# Antibody substitutions against a DUF1292 protein

The target is a DUF1292 domain-containing protein from Bacillota.

Target sequence: MEFSKVATEMNTRIENGEQETVEIELDHGEIVNCAIMIVLTVNDKDYIVLLPLDKNGQNHDGNVWFYEFIWDGSDKEPELGYISDDAEYEAVSEAFDLYLDDVEFDELVELPEEGLDGEE

Starting antibody Fv: VH: QVQLVQSGAEMKKPGSSVKVSCKASGGGFNRHRIDWVRQAPGQGLEWMGGINTRRGKIKYAEKFQGRLTITADRATNTAYMELSSLRFEDTAIYYCARLQRKRSSLYKEQYWGQGTLVTVSS VL: DIVMTQSPLSLPVTPGEPASISCRSNQSINHPLIGYNFNWYLQRPGQSPQVLIYFVFIQAPGVPDRFSGSGSGTDFTLKISRVEAEDVGVYYCMQRTRRERTFGPGTKVDIK

Modelled complex:
Amino acid sequence: MEFSKVATEMNTRIENGEQETVEIELDHGEIVNCAIMIVLTVNDKDYIVLLPLDKNGQNHDGNVWFYEFIWDGSDKEPELGYISDDAEYEAVSEAFDLYLDDVEFDELVELPEEGLDGEE
Amino acid sequence: QVQLVQSGAEMKKPGSSVKVSCKASGGGFNRHRIDWVRQAPGQGLEWMGGINTRRGKIKYAEKFQGRLTITADRATNTAYMELSSLRFEDTAIYYCARLQRKRSSLYKEQYWGQGTLVTVSS
Amino acid sequence: DIVMTQSPLSLPVTPGEPASISCRSNQSINHPLIGYNFNWYLQRPGQSPQVLIYFVFIQAPGVPDRFSGSGSGTDFTLKISRVEAEDVGVYYCMQRTRRERTFGPGTKVDIK
């Protein structure tokens, strides 16, 4: 997966703990605190992946939310947009599923750098 | 409903090889992710390796590196494992398990084959 | 390598009473992106393993509400609120988050 420059910058901040959560206001006024997981680039647009949290900071069903991620890399706060097009939403969902599968698979056994073939 | 059907039981001599198949039935492979797990008589479960056929990547547990070969055939929705240089302690039930991520979720559902008994004896 | 241990290894139970199984890893299995990809499995006599609990506490489809999971870090627990005769078998924990997938040694649950 190729990430935009903006997505790469935000993901670095997320990995460094500089951006951890964001609050989302739902249509009926409820405020949901969300962990920020990653910013993805899909079809030349950026999307933020959020994990909604309960009052204890936990998520119990594993389901994530997707929003359009609009940021120019400046000091201004990013804007989050609703994804109204179903085909766009599905493309983002598939990209996220594939990315997670790859991350999980890559975390499986790594060959020892020092010992596999007798090299240091 | 997804169902994984494995090839039948095998009787093998030490030093030989065994190839076990695992075919999806009643549904397609989702991204062709298959894990192989074995269970020796009276023992617990042991992960052997897995294949991500979408990316062309295969991972083996260190214990099986060099003896285990995992492959997949997308045309037939079938995964294979081949274990060479068989020993008596390789007597076990060999399972395949298919991993399928739920949409927009952190979780994967798992579907298990019925198991294939491989007996290694003189 | 991540080593999973279970306690007890053998658990005789009386139908209608609660049961509890512990699983421990030798190091944290938390993944920064994935979280705790930690499952519980039941293998009934003569059957393939089946998943009971995903991600520490999420019940797999069709699993009765009497099964629940909890834990974090290195310590995880499976509870059965009221044991039934159909619950006999070997219970395994397994981590999928880091390095090799590793199973615990199993806890054999039998009726007294």
């Amino acid at each position: 997966m190729e990430f935009s420059k903006v997505a790469t910058e935000m993901n670095t901040r997320i990995e460094n703990g500089e951006q951890e959560t964001v609050e989302i206001e739902l249509d009926h006024g409820e405020i949901v605190n969300c962990a920020i997981m990653i910013v993805l680039t899909v079809n030349d647009k950026d999307y933020i992946v959020l994990l909604p949290l309960d009052k204890n900071g936990q998520n119990h069903d594993g389901n994530v939310w997707f929003y359009e991620f609009i940021w120019d890399g400046s000091d201004k706060e990013p804007e989050l947009g609703y994804i109204s097009d179903d085909a766009e939403y599905e493309a983002v969902s598939e990209a996220f599923d594939l990315y997670l599968d790859d991350v999980e698979f890559d975390e499986l056994v790594e060959l020892p750098e020092e010992g596999l073939d007798g090299e240091e | 409903q997804v169902q994984l059907v494995q090839s039948g039981a095998e009787m093998k001599k030490p030093g030989s090889s065994v190839k076990v198949s695992c075919k999806a039935s009643g549904g397609g492979f989702n991204r062709h992710r298959i894990d192989w797990v074995r269970q020796a008589p009276g023992q617990g479960l042991e992960w052997m390796g897995g294949i991500n056929t979408r990316r062309g990547k295969i991972k083996y547990a260190e214990k099986f590196q060099g003896r285990l070969t995992i492959t997949a055939d997308r045309a037939t929705n079938t995964a294979y494992m081949e274990l060479s240089s068989l020993r008596f302690e390789d007597t076990a039930i060999y399972y395949c398990a298919r991993l399928q991520r739920k949409r927009s979720s952190l979780y994967k559902e798992q579907y298990w084959g019925q198991g294939t008994l491989v007996t290694v004896s003189s | 390598d991540i080593v999973m241990t279970q306690s007890p290894l053998s658990l005789p139970v009386t139908p209608g009473e609660p049961a509890s199984i512990s699983c421990r890893s030798n190091q944290s299995i938390n993944h920064p992106l994935i979280g705790y990809n930690f499952n519980w499995y039941l293998q009934r006599p003569g059957q393939s393993p089946q998943v009971l609990i995903y991600f520490v506490f999420i019940q797999a489809p069709g699993v009765p509400d009497r099964f629940s999971g909890s834990g974090s870090g290195t310590d995880f627990t499976l509870k059965i609120s009221r044991v039934e005769a159909e619950d006999v078998g070997v219970y395994y924990c397994m981590q999928r988050t880091r390095r090799e997938r590793t199973f615990g040694p199993g806890t054999k649950v039998d009726i007294k």

The structures and binding effects are computed, not measured, and may be mistaken. Numbering is sequential along each chain. H: and L: mark the binder's heavy and light chains; unprefixed residues are the target's.

The starting design sits against an acidic helical stretch, from Glu90 to Phe105. CDR-H3 pairs backbones with Gly62 and Val64, CDR-H2 packs around Phe105, and CDR-L1 covers a hydrophobic patch near Met37. Each step modifies the baseline, the best design so far.

## Step 1: L:Leu33Ala + L:Arg99Tyr

Problem: L:Leu33 packs against Met37, Tyr99, Leu100 and Val103; L:Arg99 grazes Glu107 and Leu108. Do these substitutions affect predicted binding?

Solution: They seem to: it weakens, so the baseline stays. Alanine only brushes the patch, and tyrosine finds no steady partner. Lost hydrophobic packing is a plausible cause.

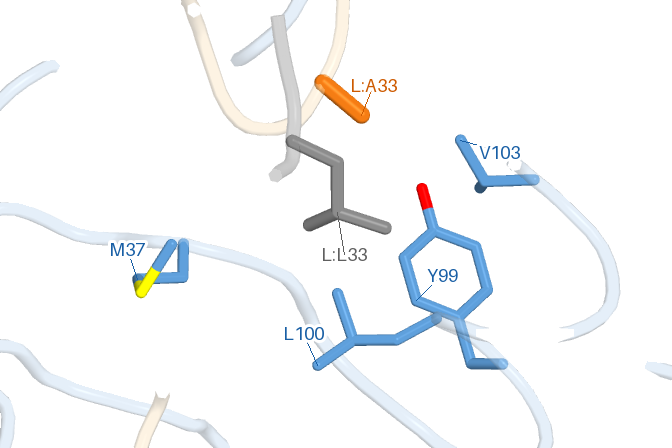
L:Leu33Ala beside Met37, Tyr99, Leu100 and Val103, with the old side chain gray, the new orange and target residues blue. Throughout, dashed lines are the polar contacts of just the one model drawn; some don't hold up in repeat predictions, and the text doesn't count them.

## Step 2: H:Arg54Ser + L:Arg101Asn

Problem: H:Arg54 touches Leu98 and salt-bridges Asp102; L:Arg101 rests on Leu108. Does this pair help or harm predicted binding?

Solution: It helps, and becomes the baseline. Both replacements largely leave the interface, while H:Arg31 gains a salt bridge to Asp97 and H:Lys59 bonds to Phe105's backbone. These indirect gains may outweigh the losses.

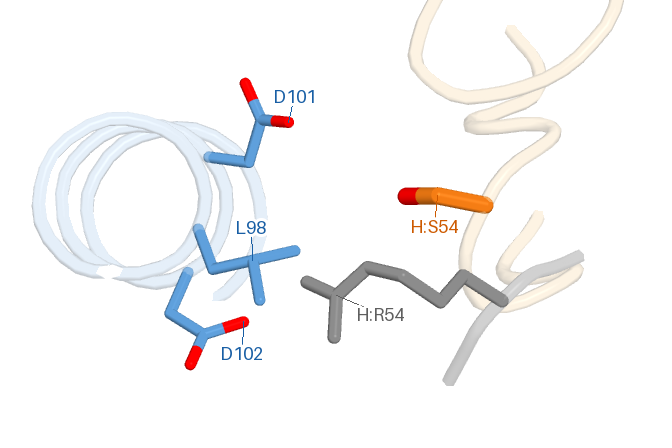
H:Arg54Ser near Leu98, Asp101 and Asp102.

## Step 3: H:Arg101Leu + H:Ser104Leu

Problem: H:Arg101 salt-bridges Asp97, Asp101 and Glu104; H:Ser104 touches Phe66 and pairs backbones with Val64. True or false: the variant is predicted to bind less tightly.

Solution: True, so it is dropped. H:Leu101 packs against Phe96, Asp97 and Leu100; H:Leu104 keeps the backbone pairing and meets Tyr89. Nonpolar packing may be poor compensation for polar bonds here.

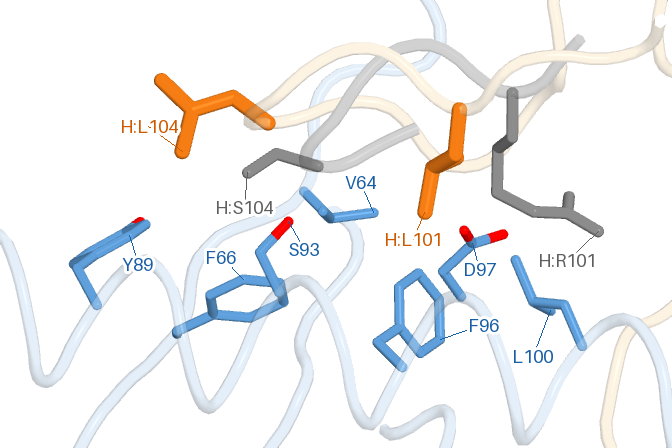
H:Arg101Leu and H:Ser104Leu among Val64, Tyr89, Phe96, Asp97 and Leu100.

## Step 4: H:Gly50Gln + H:Arg101Ile

Problem: H:Gly50 skims Phe105, and H:Arg101 holds its salt bridges. Does predicted binding go up, down or stay flat?

Solution: Down, sharply; the baseline stands. Glutamine bonds to Glu104 and packs against Phe105, isoleucine touches only Asp101, and the binder shifts. Added bulk or lost polar bonds could be responsible.

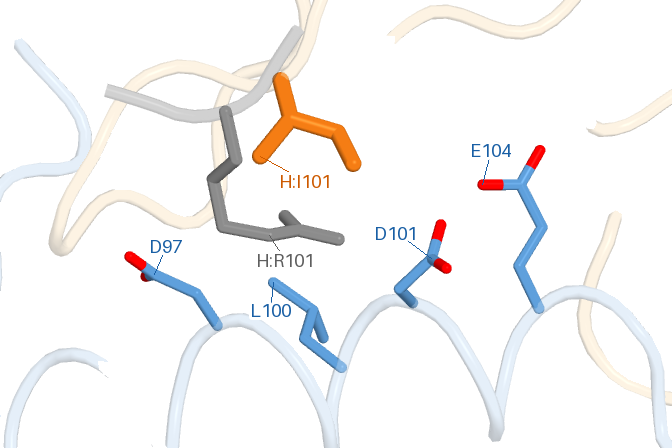
H:Arg101Ile near Asp97, Leu100, Asp101 and Glu104.

## Step 5: H:Ser105Lys

Problem: H:Ser105 makes only glancing contacts, including Gly62 and Asn63. Is it correct that lysine should outperform it in binding?

Solution: Correct, and the substitution is kept. Lysine hydrogen-bonds to Asn63, and nearby H:Arg103 gains a salt bridge to Asp86. Its reach and positive charge probably suit this acidic neighborhood.

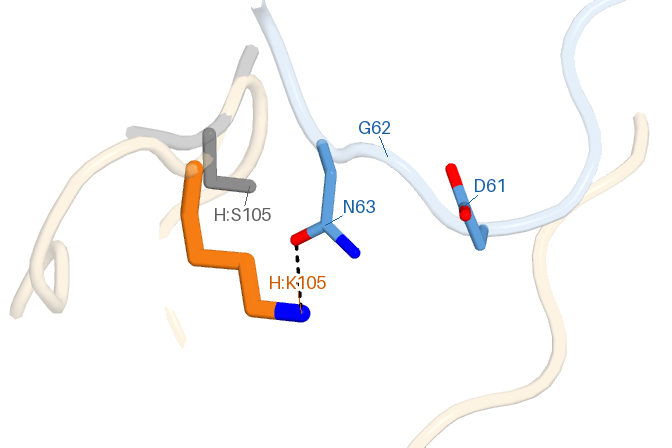
H:Ser105Lys beside Asp61, Gly62 and Asn63.

## Step 6: H:Ser104Leu + L:Arg99Val

Problem: H:Ser104 now hydrogen-bonds with Val64, Tyr89 and Ser93; L:Arg99 brushes Leu108. Does this pair improve predicted affinity?

Solution: No, it drops steeply, and the pair is discarded. Leucine packs against Phe66 and Tyr89 but keeps only the Val64 bond; valine touches Glu107. Both variants carrying H:Leu104 fare worse, suggesting a preference for a small polar residue, though neither isolates it.

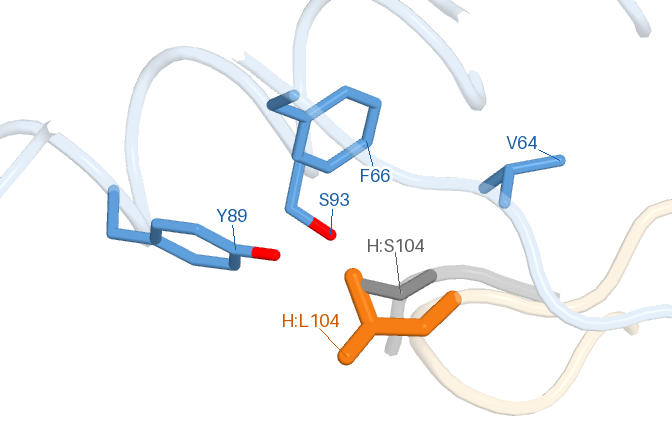
H:Ser104Leu among Val64, Phe66, Tyr89 and Ser93.

## Step 7: H:Arg33Leu + H:Arg101Tyr

Problem: H:Arg33 lies against Phe105; H:Arg101 still bridges Asp97, Asp101 and Glu104. Do these substitutions affect predicted binding?

Solution: They seem to: it improves, giving a new baseline. The binder shifts, leucine retains the Phe105 contact, and tyrosine lies along Ser93, Glu94 and Asp97, hydrogen-bonding to Glu90 and Ser93. Unlike leucine or isoleucine at H:101, it offers both packing and a hydroxyl, which may make charge unnecessary. Either substitution could contribute.

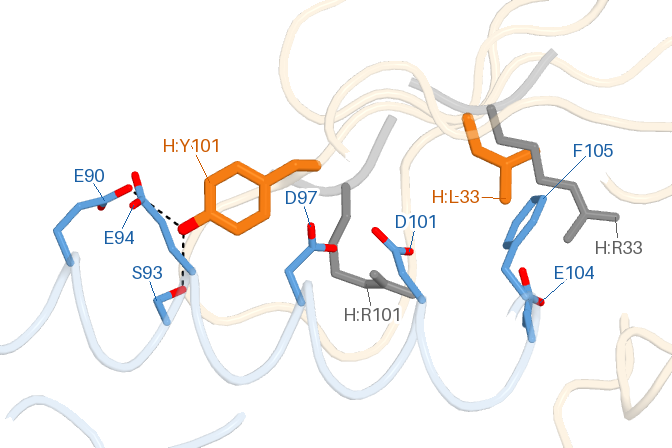
H:Arg101Tyr and H:Arg33Leu with Glu90, Ser93, Glu94, Asp97 and Phe105.

## Step 8: H:Arg55His + H:Lys102Phe

Problem: H:Arg55 touches Leu98 and salt-bridges Asp102; H:Lys102 grazes Ser93. Does this pair help or harm predicted binding?

Solution: It harms it greatly and is rejected. Histidine only skims Asp101, and phenylalanine has no steady contact. The binder moves and H:Tyr101 loses its bonds to Glu90 and Ser93, possibly explaining the drop.

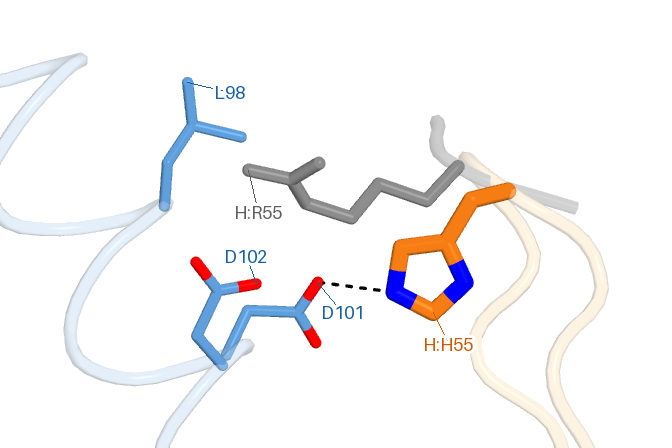
H:Arg55His near Leu98, Asp101 and Asp102.

## Step 9: H:Arg55Glu + L:Phe57Tyr

Problem: H:Arg55 pairs with Asp102; L:Phe57 packs against Gln58 and bonds to His60 through its backbone. True or false: the variant is predicted to bind less tightly.

Solution: False; binding is roughly equal, and the baseline stays. Tyrosine preserves phenylalanine's contacts. Glutamate puts like charge near Asp102, but H:Lys57 takes over the salt bridge, perhaps compensating.

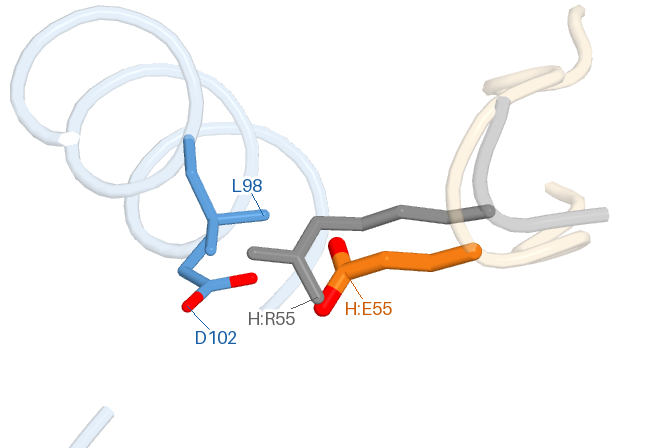
H:Arg55Glu beside Leu98 and Asp102.

## Step 10: H:Arg55His + L:Ile29His

Problem: H:Arg55 contacts Leu98 and Asp102; L:Ile29 has no stable target contact. Is predicted binding up, down or flat?

Solution: Flat, leaving the baseline unchanged. H:His55 just brushes Asp102, and L:His29 stays unengaged. H:Arg55 therefore looks dispensable, which points to H:Lys102Phe, alone or in combination, as the trouble in step 8.

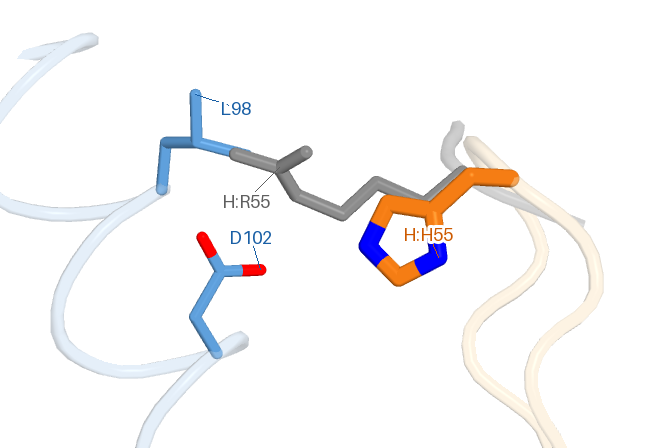
H:Arg55His beside Leu98 and Asp102.

## Step 11: L:Phe57Met + L:Ile58His

Problem: L:Phe57 contacts Gln58 and His60; L:Ile58 covers His60, Asp61 and Gly62. Is it correct that the variant should bind better than the baseline?

Solution: Incorrect; it underperforms badly and is dropped. Methionine keeps Gln58 but loses the His60 bond; histidine bonds to Asn59's backbone but leaves Asp61. This target loop may fit an aromatic and a branched hydrophobe better.

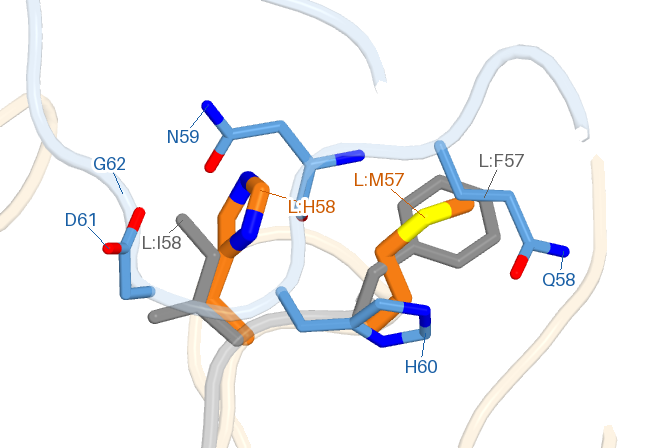
L:Ile58His and L:Phe57Met along the loop from Gln58 to Gly62.

## Step 12: L:Ser28Gly + L:Arg96Gly

Problem: L:Ser28 has no steady contact; L:Arg96 now salt-bridges Glu104. Does this pair improve predicted affinity?

Solution: No, it falls sharply, so the baseline holds. Neither glycine engages the target. H:Lys108 picks up Glu104, but H:Tyr101 loses its Glu90 and Ser93 bonds. The missing arginine or floppier loops could be responsible.

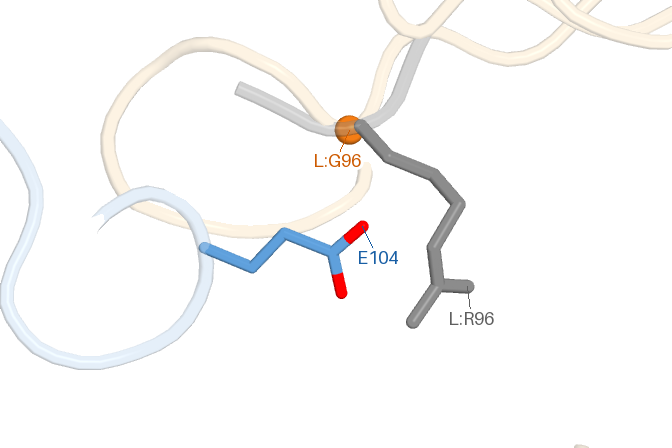
L:Arg96Gly near Glu104.

## Step 13: H:Asn52Asp + H:Arg103His

Problem: H:Asn52 bonds to Asp101 and touches Phe105; H:Arg103 bridges Asp86 and Glu90 and packs against Tyr89. Do these substitutions affect predicted binding?

Solution: They seem to: it weakens greatly, and neither is kept. Aspartate brings negative charge close to Asp101, while histidine manages only a hydrogen bond to Glu90. Both changes probably worsen the match to this acidic surface.

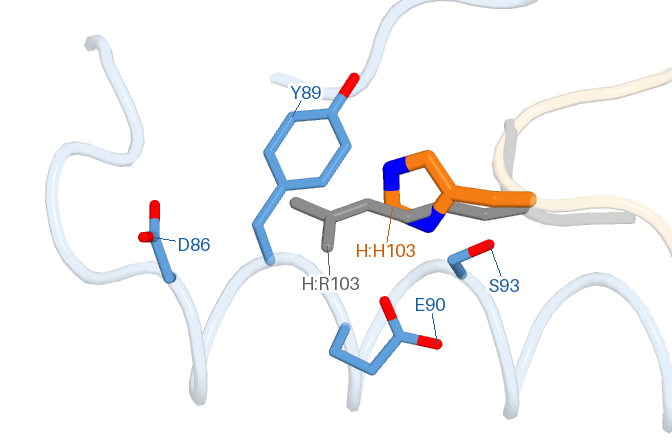
H:Arg103His near Asp86, Tyr89, Glu90 and Ser93.

## Step 14: H:Arg31Tyr

Problem: H:Arg31 packs against and salt-bridges Glu94. Does tyrosine help or harm predicted binding?

Solution: Neither, really, so arginine stays. Tyrosine keeps the packing without the salt bridge, and H:Asn52 loses its Asp101 bond. Charge here apparently matters little.

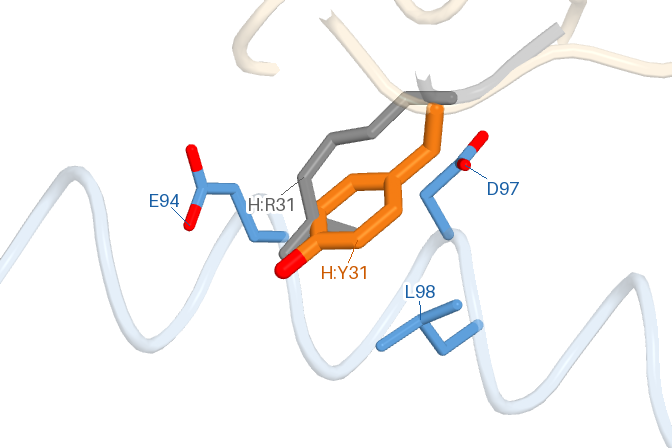
H:Arg31Tyr near Glu94, Asp97 and Leu98.

## Step 15: H:Leu33Ala + H:Ser54Thr

Problem: H:Leu33 rests on Phe105; H:Ser54 grazes Leu98. True or false: the variant is predicted to bind less tightly.

Solution: False; binding is about equal, and the baseline remains. Alanine only skims Phe105, and threonine has no steady contact. Neighboring CDR-H2 residues may cover Phe105 well enough.

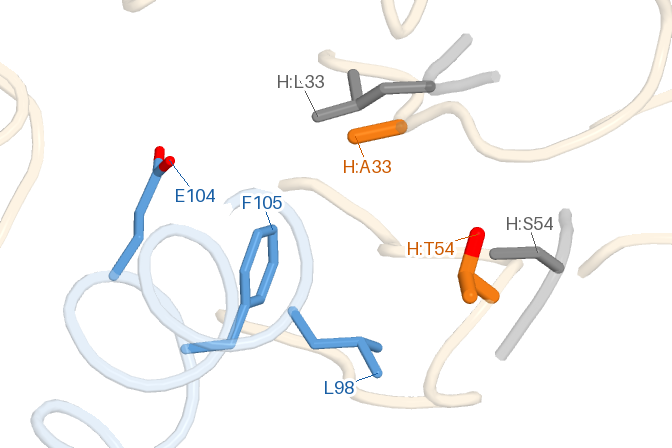
H:Leu33Ala and H:Ser54Thr near Leu98, Glu104 and Phe105.

## The resulting design

The best design, from step 7, carries H:Arg33Leu + H:Arg54Ser + H:Arg101Tyr + H:Ser105Lys + L:Arg101Asn. It is predicted to bind far better than the start, with a confidently modelled interface.

Final sequence: VH: QVQLVQSGAEMKKPGSSVKVSCKASGGGFNRHLIDWVRQAPGQGLEWMGGINTSRGKIKYAEKFQGRLTITADRATNTAYMELSSLRFEDTAIYYCARLQYKRSKLYKEQYWGQGTLVTVSS VL: DIVMTQSPLSLPVTPGEPASISCRSNQSINHPLIGYNFNWYLQRPGQSPQVLIYFVFIQAPGVPDRFSGSGSGTDFTLKISRVEAEDVGVYYCMQRTRRENTFGPGTKVDIK

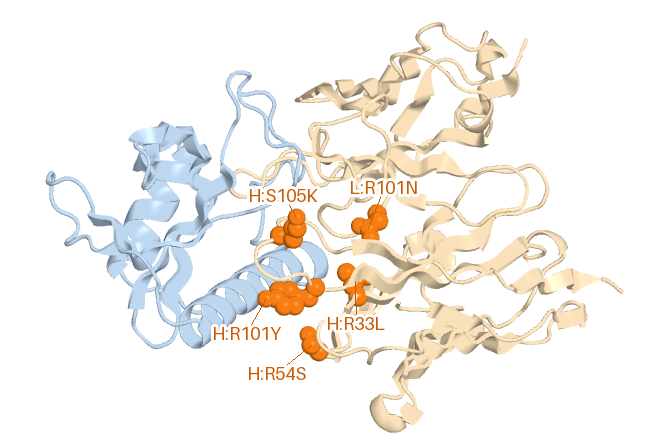
The final complex, with the target pale blue, the binder pale orange and changed side chains as orange spheres.

## What this target wants

The predictions favor a CDR-H3 that combines polar bonds with packing: tyrosine at H:101 reaching Glu90 and Ser93, arginine at H:103 for Asp86 and Glu90, small polar serine at H:104, and lysine at H:105 for Asn63. H:Leu106, never varied, packs against Met37, Leu51 and Phe96.

On the light chain, they favor a sizable hydrophobe at L:33, an aromatic at L:57 beside isoleucine at L:58, and arginine at L:96 facing Glu104. Positive charge helps only selectively: H:31, H:33, H:54 and H:55 all manage without it.

The predictions argue against aliphatic residues at H:101, leucine at H:104, phenylalanine at H:102, glutamine at H:50 and an acid at H:52 facing Asp101. Most of these preferences are inferred from paired substitutions; only H:Ser105Lys shows a predicted gain on its own.